# Side chains at a minibinder interface with a DUF7660 protein

A tryptophan stands out on one helix of the target, a bacterial DUF7660 domain-containing protein. It shares the binding site with a second tryptophan and with loops bearing tyrosines and acidic residues. Structures and outcomes here are computed rather than measured, so read every effect on binding as a prediction.

Target: MDLNDTGAVKNREDLAAYVRALAEESATPPDYWENVDLPRYLEAMSSWIGSMDGWARNQGRELPEQPTWSLVADILRAACVYE

Starting minibinder: ETAAKKIIRKARKIAKHIEEQPNFTAKSRASLLNLALGESAYEKIIKDVKSEKEKKLAEELWKEIMELVSKADELSKEEFVKRLLEIADKYESQ

Predicted complex (target, then binder):
Amino acid sequence: MDLNDTGAVKNREDLAAYVRALAEESATPPDYWENVDLPRYLEAMSSWIGSMDGWARNQGRELPEQPTWSLVADILRAACVYE
Amino acid sequence: ETAAKKIIRKARKIAKHIEEQPNFTAKSRASLLNLALGESAYEKIIKDVKSEKEKKLAEELWKEIMELVSKADELSKEEFVKRLLEIADKYESQ
């Protein structure tokens, strides 16, 4: 599974598989993971959620009122690398 | 660690990750860099920087990286990684 192709996460089953693959990667996190423990990961996630409109604007996108499955995957992936 | 050094470190780690994956599409390369170094991440990196010289250097570096990201679909994985590392090398010497 390509953890960087979050747009491929279209439904609940895709998201469950995505999170499973992410959990597997987190057991031996590659160097590009900045947030390798639960407190840092959750703090990064919280911070990203609060500022993700900038990321959406960079791509010419508007954030929906309700998150899509792929947006949840985006948040989870961002938390790995957002400092 | 200065803002520019932090951006370089993140860029090099991501370049290594991209290089190691045999099939890393242009879309996925752009996606990862926008998450790690896009506007939201960049603003967080510089928000407490007080030196105008440090801010200016980081901004120049960041703009070069974002320009490369905008061209991801025009480049092979190998050329993309090469250019990303060239930007990192350029700014590390400053």

Initially, the binder's first helix offers positive charges to target Asp31, Glu34 and Glu83. Its second sets Leu35 against target Trp48 and Trp55, and its third meets target Tyr82. Each variant is made from and compared with the reference, the best design so far. Residues belong to the binder unless marked as the target's.

## 1. R9K and K44E

Would this pair mature affinity?

No, it erodes predicted affinity. Arg9 forms salt bridges with target Glu34 and Glu83, whereas Lys9 finds no lasting partner. Lys44 rests against target Tyr82 and Glu83, which Glu44 only grazes. Repulsion between acids is plausible, but either replacement could be responsible.

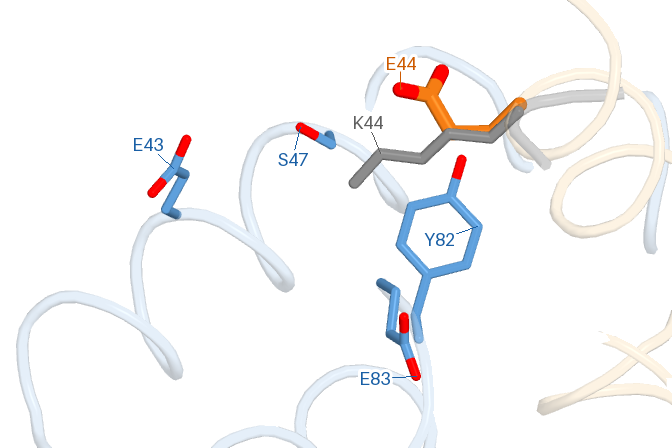
K44E is shown near target Glu43, Ser47, Tyr82 and Glu83, with the old side chain gray, the new orange and target residues blue. Here and below, any dashes link polar atoms that lie close in one sampled model; the discussion ignores those that don't recur across predictions.

## 2. K13F, L32K and K44S

Are these replacements favourable or unfavourable for binding?

Strongly unfavourable, by prediction. They remove lysines that engage target Glu34 and Glu83, and put a charge where Leu32 meets target Asn4. The binder cannot be placed reliably, so no new contacts explain the loss.

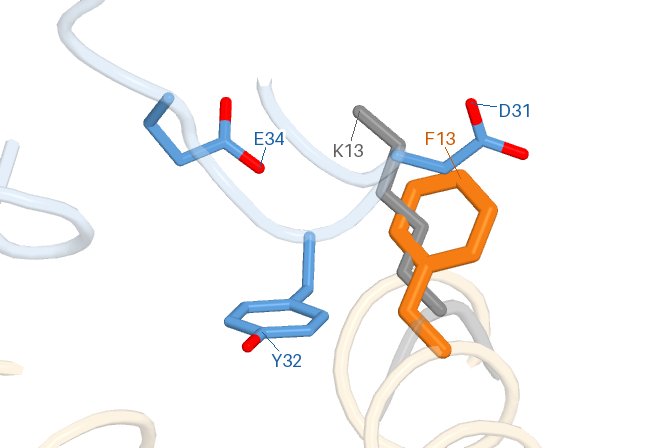
K13F is shown with target Asp31, Tyr32 and Glu34.

## 3. K44R

Does K44R impair binding?

No, predicted binding is left about intact. On the third helix, arginine keeps lysine's contacts, adding a salt bridge to target Glu43 and a hydrogen bond to target Ser47. These bring no clear benefit, and the starting design remains the reference.

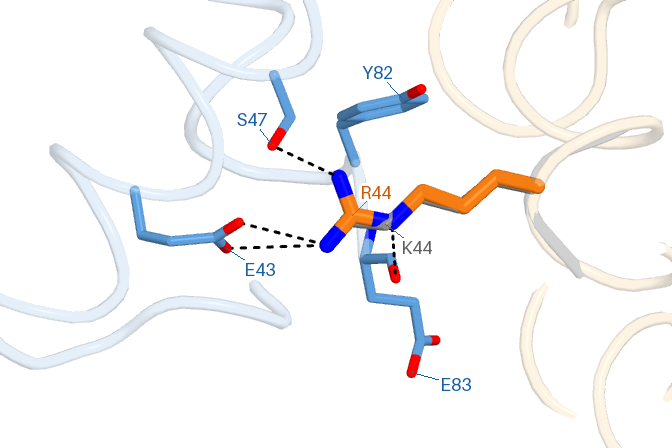
K44R is shown with target Glu43, Ser47, Tyr82 and Glu83.

## 4. S40D and A41V

Would these third-helix replacements count as affinity-maturing?

No, computed affinity falls. Ser40 hydrogen-bonds to the target backbone at Ser51 and Trp55, while Asp40 bonds to target Tyr82 instead. Val41 touches that tyrosine as alanine does. Losing serine's bonds may be the cost, though valine's bulk could also matter.

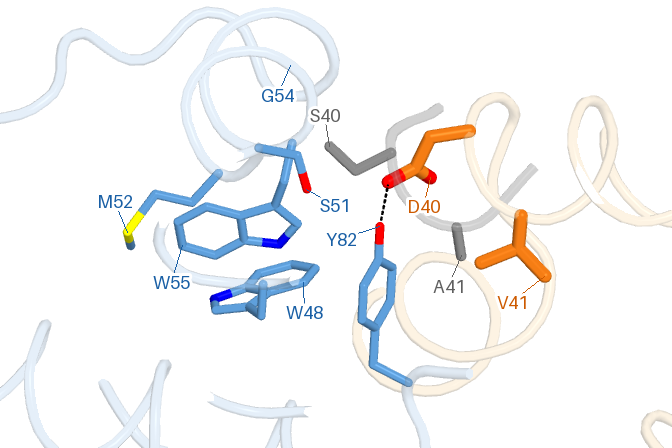
S40D and A41V appear beside target Ser51, Trp55 and Tyr82.

## 5. L32R and S40V

Is this pair favourable or unfavourable?

Unfavourable for predicted binding. Arginine brings charge where leucine touches target Asn4, and valine lacks the hydroxyl with which serine can bond to the target backbone. The modelled arrangement is too uncertain to say more.

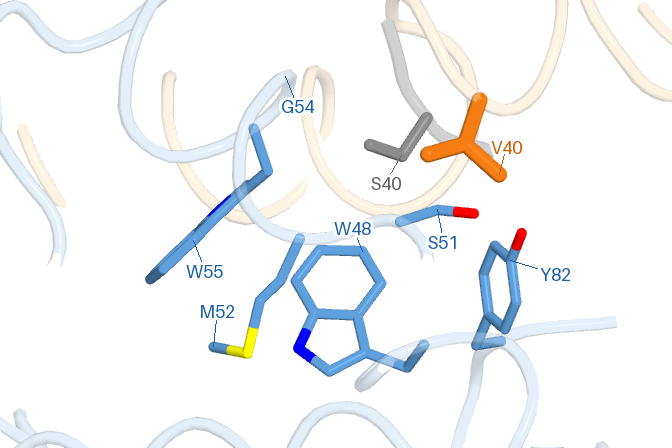
S40V appears beside target Ser51, Trp55 and Tyr82.

## 6. L35F

Does L35F impair binding?

No, it greatly improves predicted binding and enters the reference. Leu35 lies against target Trp48, Trp55, Arg77 and Ala78. Phe35 keeps these neighbours and also reaches target Thr6 and Asp74. The larger, flat ring probably fills this tryptophan-lined pocket more completely.

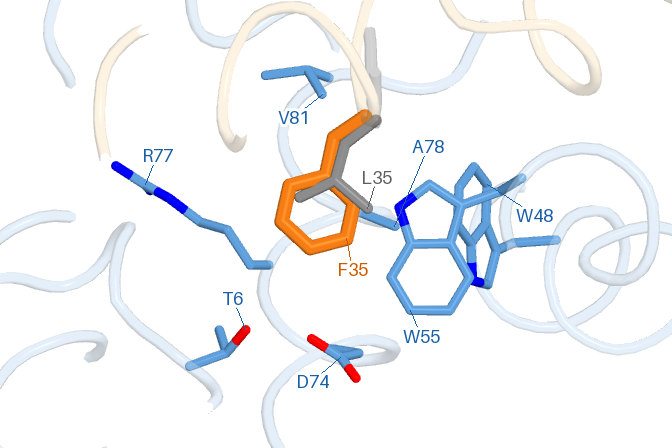
L35F is drawn among target Thr6, Trp48, Trp55, Asp74, Arg77 and Ala78.

## 7. R9W, K13V and F24Y

Would this set mature affinity?

No, predicted affinity drops sharply. Trp9 forfeits the salt bridges to target Glu34 and Glu83, while Val13 still touches target Asp31 and Tyr32. In the loop, Tyr24 gains a hydrogen bond to target Asn4. Removing positive charge opposite an acidic surface probably outweighs that gain.

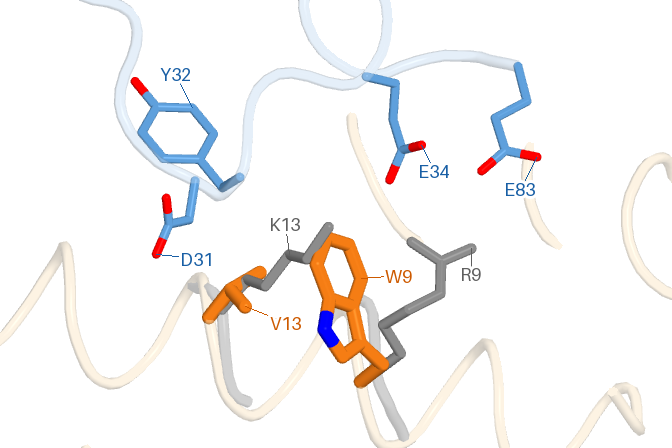
K13V and R9W are drawn with target Asp31, Tyr32, Glu34 and Glu83.

## 8. H17Y

Is H17Y favourable or unfavourable for binding?

Unfavourable in the model. From the first helix, either ring lies against target Pro30 and Tyr32. Elsewhere, the backbone of Glu39 loses a hydrogen bond to target Asn58, but the local contacts do not explain the decline.

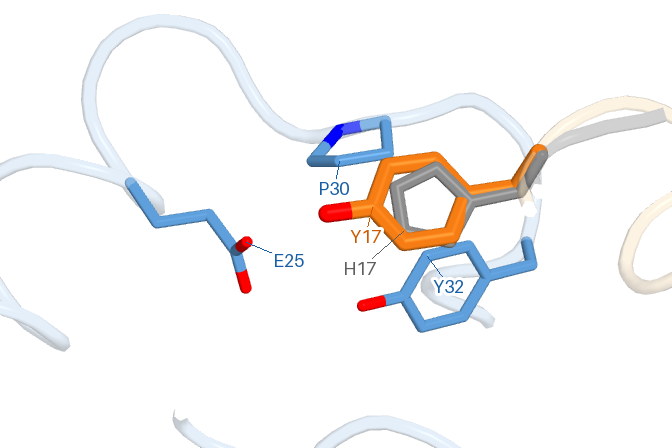
H17Y is shown with target Glu25, Pro30 and Tyr32.

## 9. S40F

Does S40F weaken binding?

Yes, predicted binding is impaired. Phenylalanine contacts target Ser51, Gly54, Trp55 and Tyr82 but gives up serine's hydrogen bonds to the target backbone. Neighbouring Glu39 also loses its salt bridge to target Arg57. A preference for a small hydroxyl side chain would fit the aspartate and valine variants too.

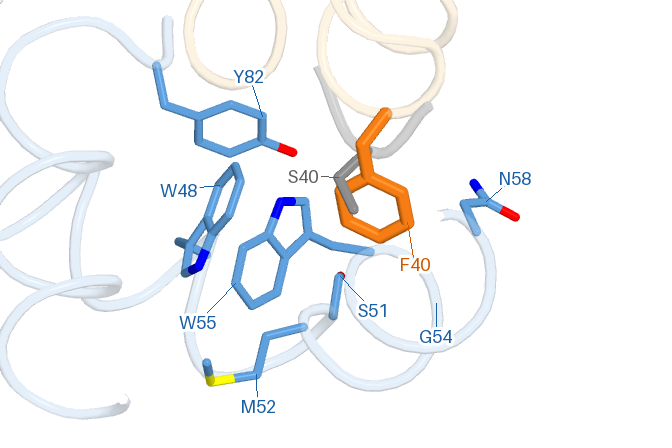
S40F appears among target Ser51, Gly54, Trp55 and Tyr82.

## 10. K44T and M66V

Would these be affinity-maturing replacements?

No, they erode computed affinity. Thr44 hydrogen-bonds to target Tyr82 but loses lysine's hold on target Glu83, perhaps because it is too short. On the fourth helix, Val66 loses methionine's faint contact with target Asn58 and may share the blame.

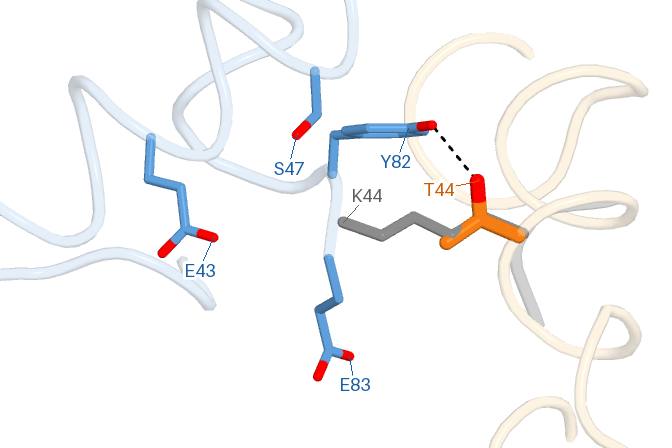
K44T is shown with target Glu43, Ser47, Tyr82 and Glu83.

## 11. L32R

Is L32R alone favourable or unfavourable?

Unfavourable for modelled binding. This second-helix position trades contact with target Tyr32 for target Val81. Meanwhile Arg9 loses its salt bridges and Lys10 its bond to the backbone of target Val81, suggesting that the long, charged side chain unsettles the first helix.

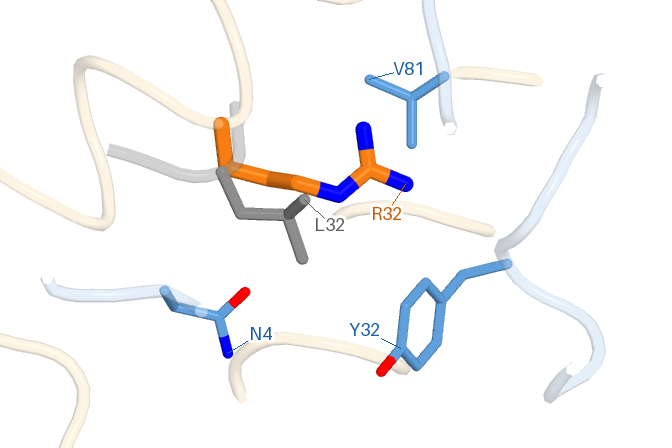
L32R is drawn with target Asn4, Tyr32 and Val81.

## 12. K44R

Does K44R impair binding now that Phe35 is present?

No, predicted binding is about the same, and the reference keeps lysine. Arginine again adds links to target Glu43 and Ser47. Either long, positive side chain seems to serve here.

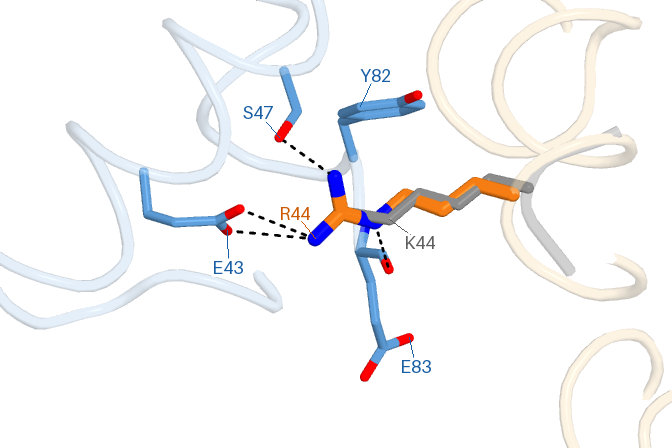
K44R appears beside target Glu43, Ser47, Tyr82 and Glu83.

## 13. Q21E, S28G and S31K

Would this combination mature affinity?

Yes, predicted affinity rises, and all three join the reference. On the second helix, Lys31 exchanges serine's bond to the backbone of target Asn4 for a hydrogen bond to target Thr6 and a salt bridge to target Asp74. Gly28 gives up a bond to target Asp2, and loop position 21 has no stable contact before or after. The new charge pair is a plausible cause, though it is not tested alone.

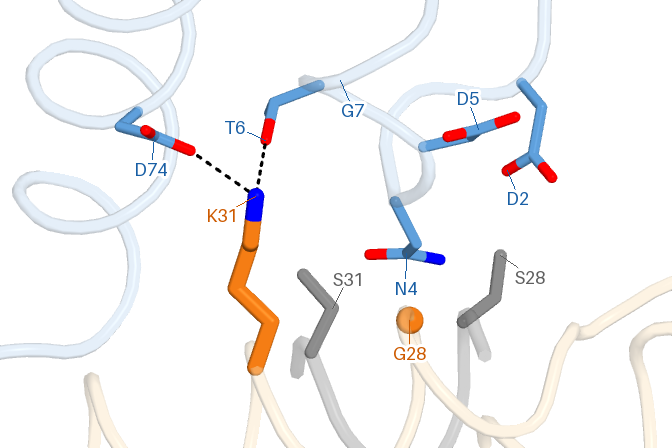
S31K and S28G are shown with target Asp2, Asn4, Thr6 and Asp74.

## 14. K13L, F24L and N34S

Is this set favourable or unfavourable?

Strongly unfavourable for computed binding. Leu13 keeps contact with target Tyr32 but loses the salt bridge to target Glu34. Leu24 shifts from target Asn4 to target Asp2, and Ser34 gains a hydrogen bond to target Trp55. Every variant replacing Lys13 fares much worse, which suggests its charge matters, although each carries other replacements.

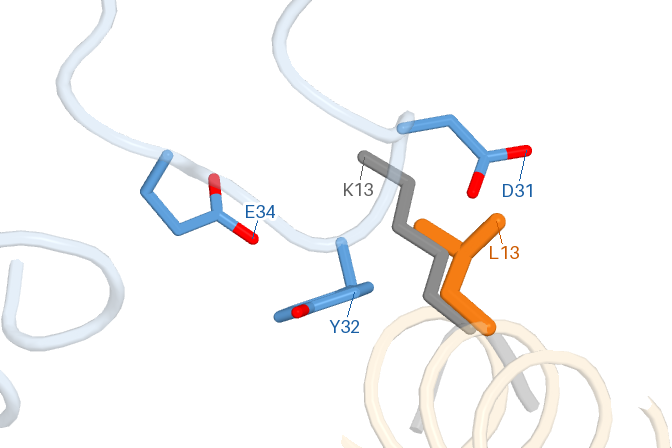
K13L is drawn with target Asp31, Tyr32 and Glu34.

## 15. K31S, N34Q and F35H

Do these second-helix replacements impair binding?

Yes, predicted binding is severely impaired. Ser31 loses the salt bridge to target Asp74, and Gln34 touches target Gln59. His35 keeps phenylalanine's neighbours and hydrogen-bonds to target Asp74. Its smaller, polar ring may suit the pocket poorly, but that cannot be separated from the loss of Lys31.

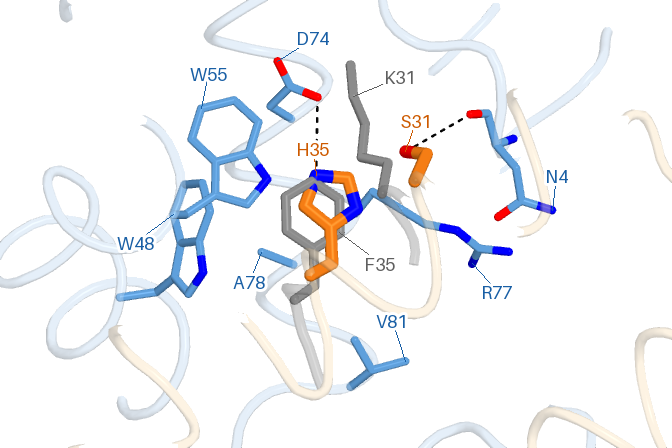
F35H and K31S appear among target Asn4, Trp48, Trp55 and Asp74.

## 16. R9I and G28H

Would this pair count as affinity-maturing?

No, predicted affinity stays roughly flat, and neither is kept. Ile9 drops the salt bridge to target Glu34, while His28 reaches further than glycine, lying against target Asn4 and hydrogen-bonding to target Asp5. The effects may cancel, or both may be small.

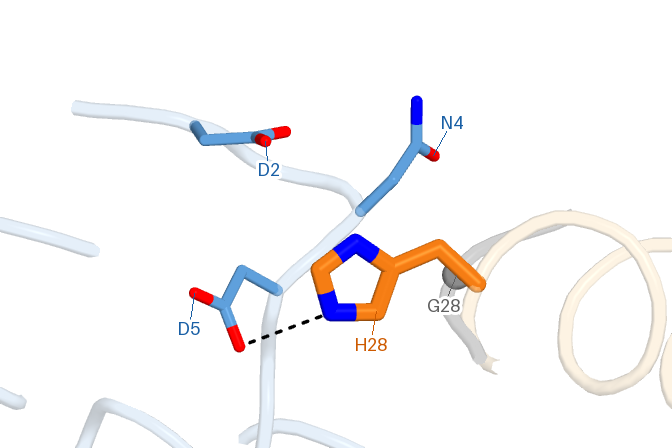
G28H is shown with target Asp2, Asn4 and Asp5.

## 17. H17G and D48E

Are these replacements favourable or unfavourable?

Favourable for predicted binding, and both are kept. Gly17 gives up histidine's hydrogen bonds to target Asn4 and Tyr32. However, Ile14 now touches that tyrosine and Glu21 hydrogen-bonds to it, despite nearing the like charge of target Glu25. Loop position 48 has no lasting target contact either way. Removing the ring may let its neighbours settle, consistent with the decline for bulkier Tyr17, but D48E could contribute.

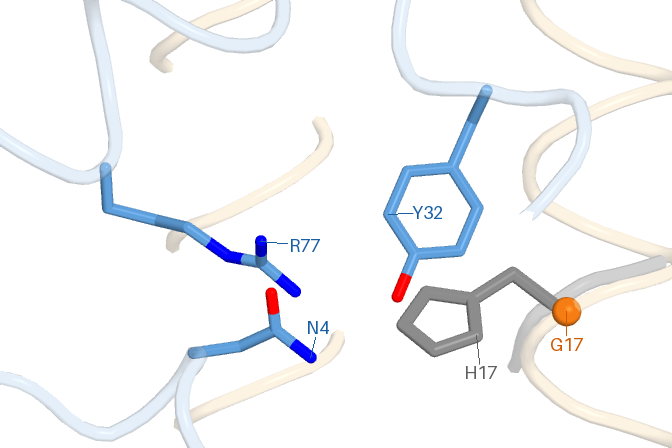
H17G is drawn with target Asn4, Tyr32 and Arg77.

## What the target wants

The best design overall carries H17G, Q21E, S28G, S31K, L35F and D48E. It is predicted to bind far better than the start, with a confidently modelled interface.

Final minibinder: ETAAKKIIRKARKIAKGIEEEPNFTAKGRAKLLNFALGESAYEKIIKEVKSEKEKKLAEELWKEIMELVSKADELSKEEFVKRLLEIADKYESQ

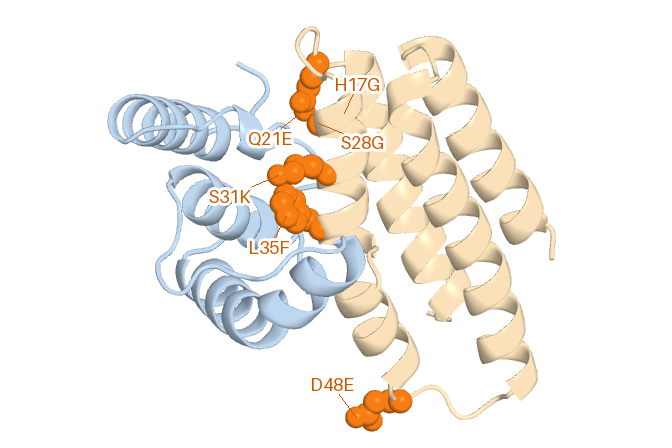
The whole final complex shows the target in pale blue and the binder in pale orange, with side chains that differ from the start as orange spheres.

Most clearly, the predictions favour a nonpolar aromatic ring at position 35, against target Trp48 and Trp55. With less direct support, they favour positive charges facing the target's acids: Lys31 at target Asp74, and first-helix lysines, especially Lys13, by target Asp31 and Glu34. They also favour a small hydroxyl side chain at 40, leucine at 32, lysine or arginine at 44 along target Tyr82 and Glu83, and probably little bulk at 17.

They weigh against stripping positive charge from the first helix, placing a positive charge at 32, enlarging 17 or 40, and putting a short or acidic residue at 44. An added hydrogen bond or salt bridge does not by itself guarantee better predicted binding.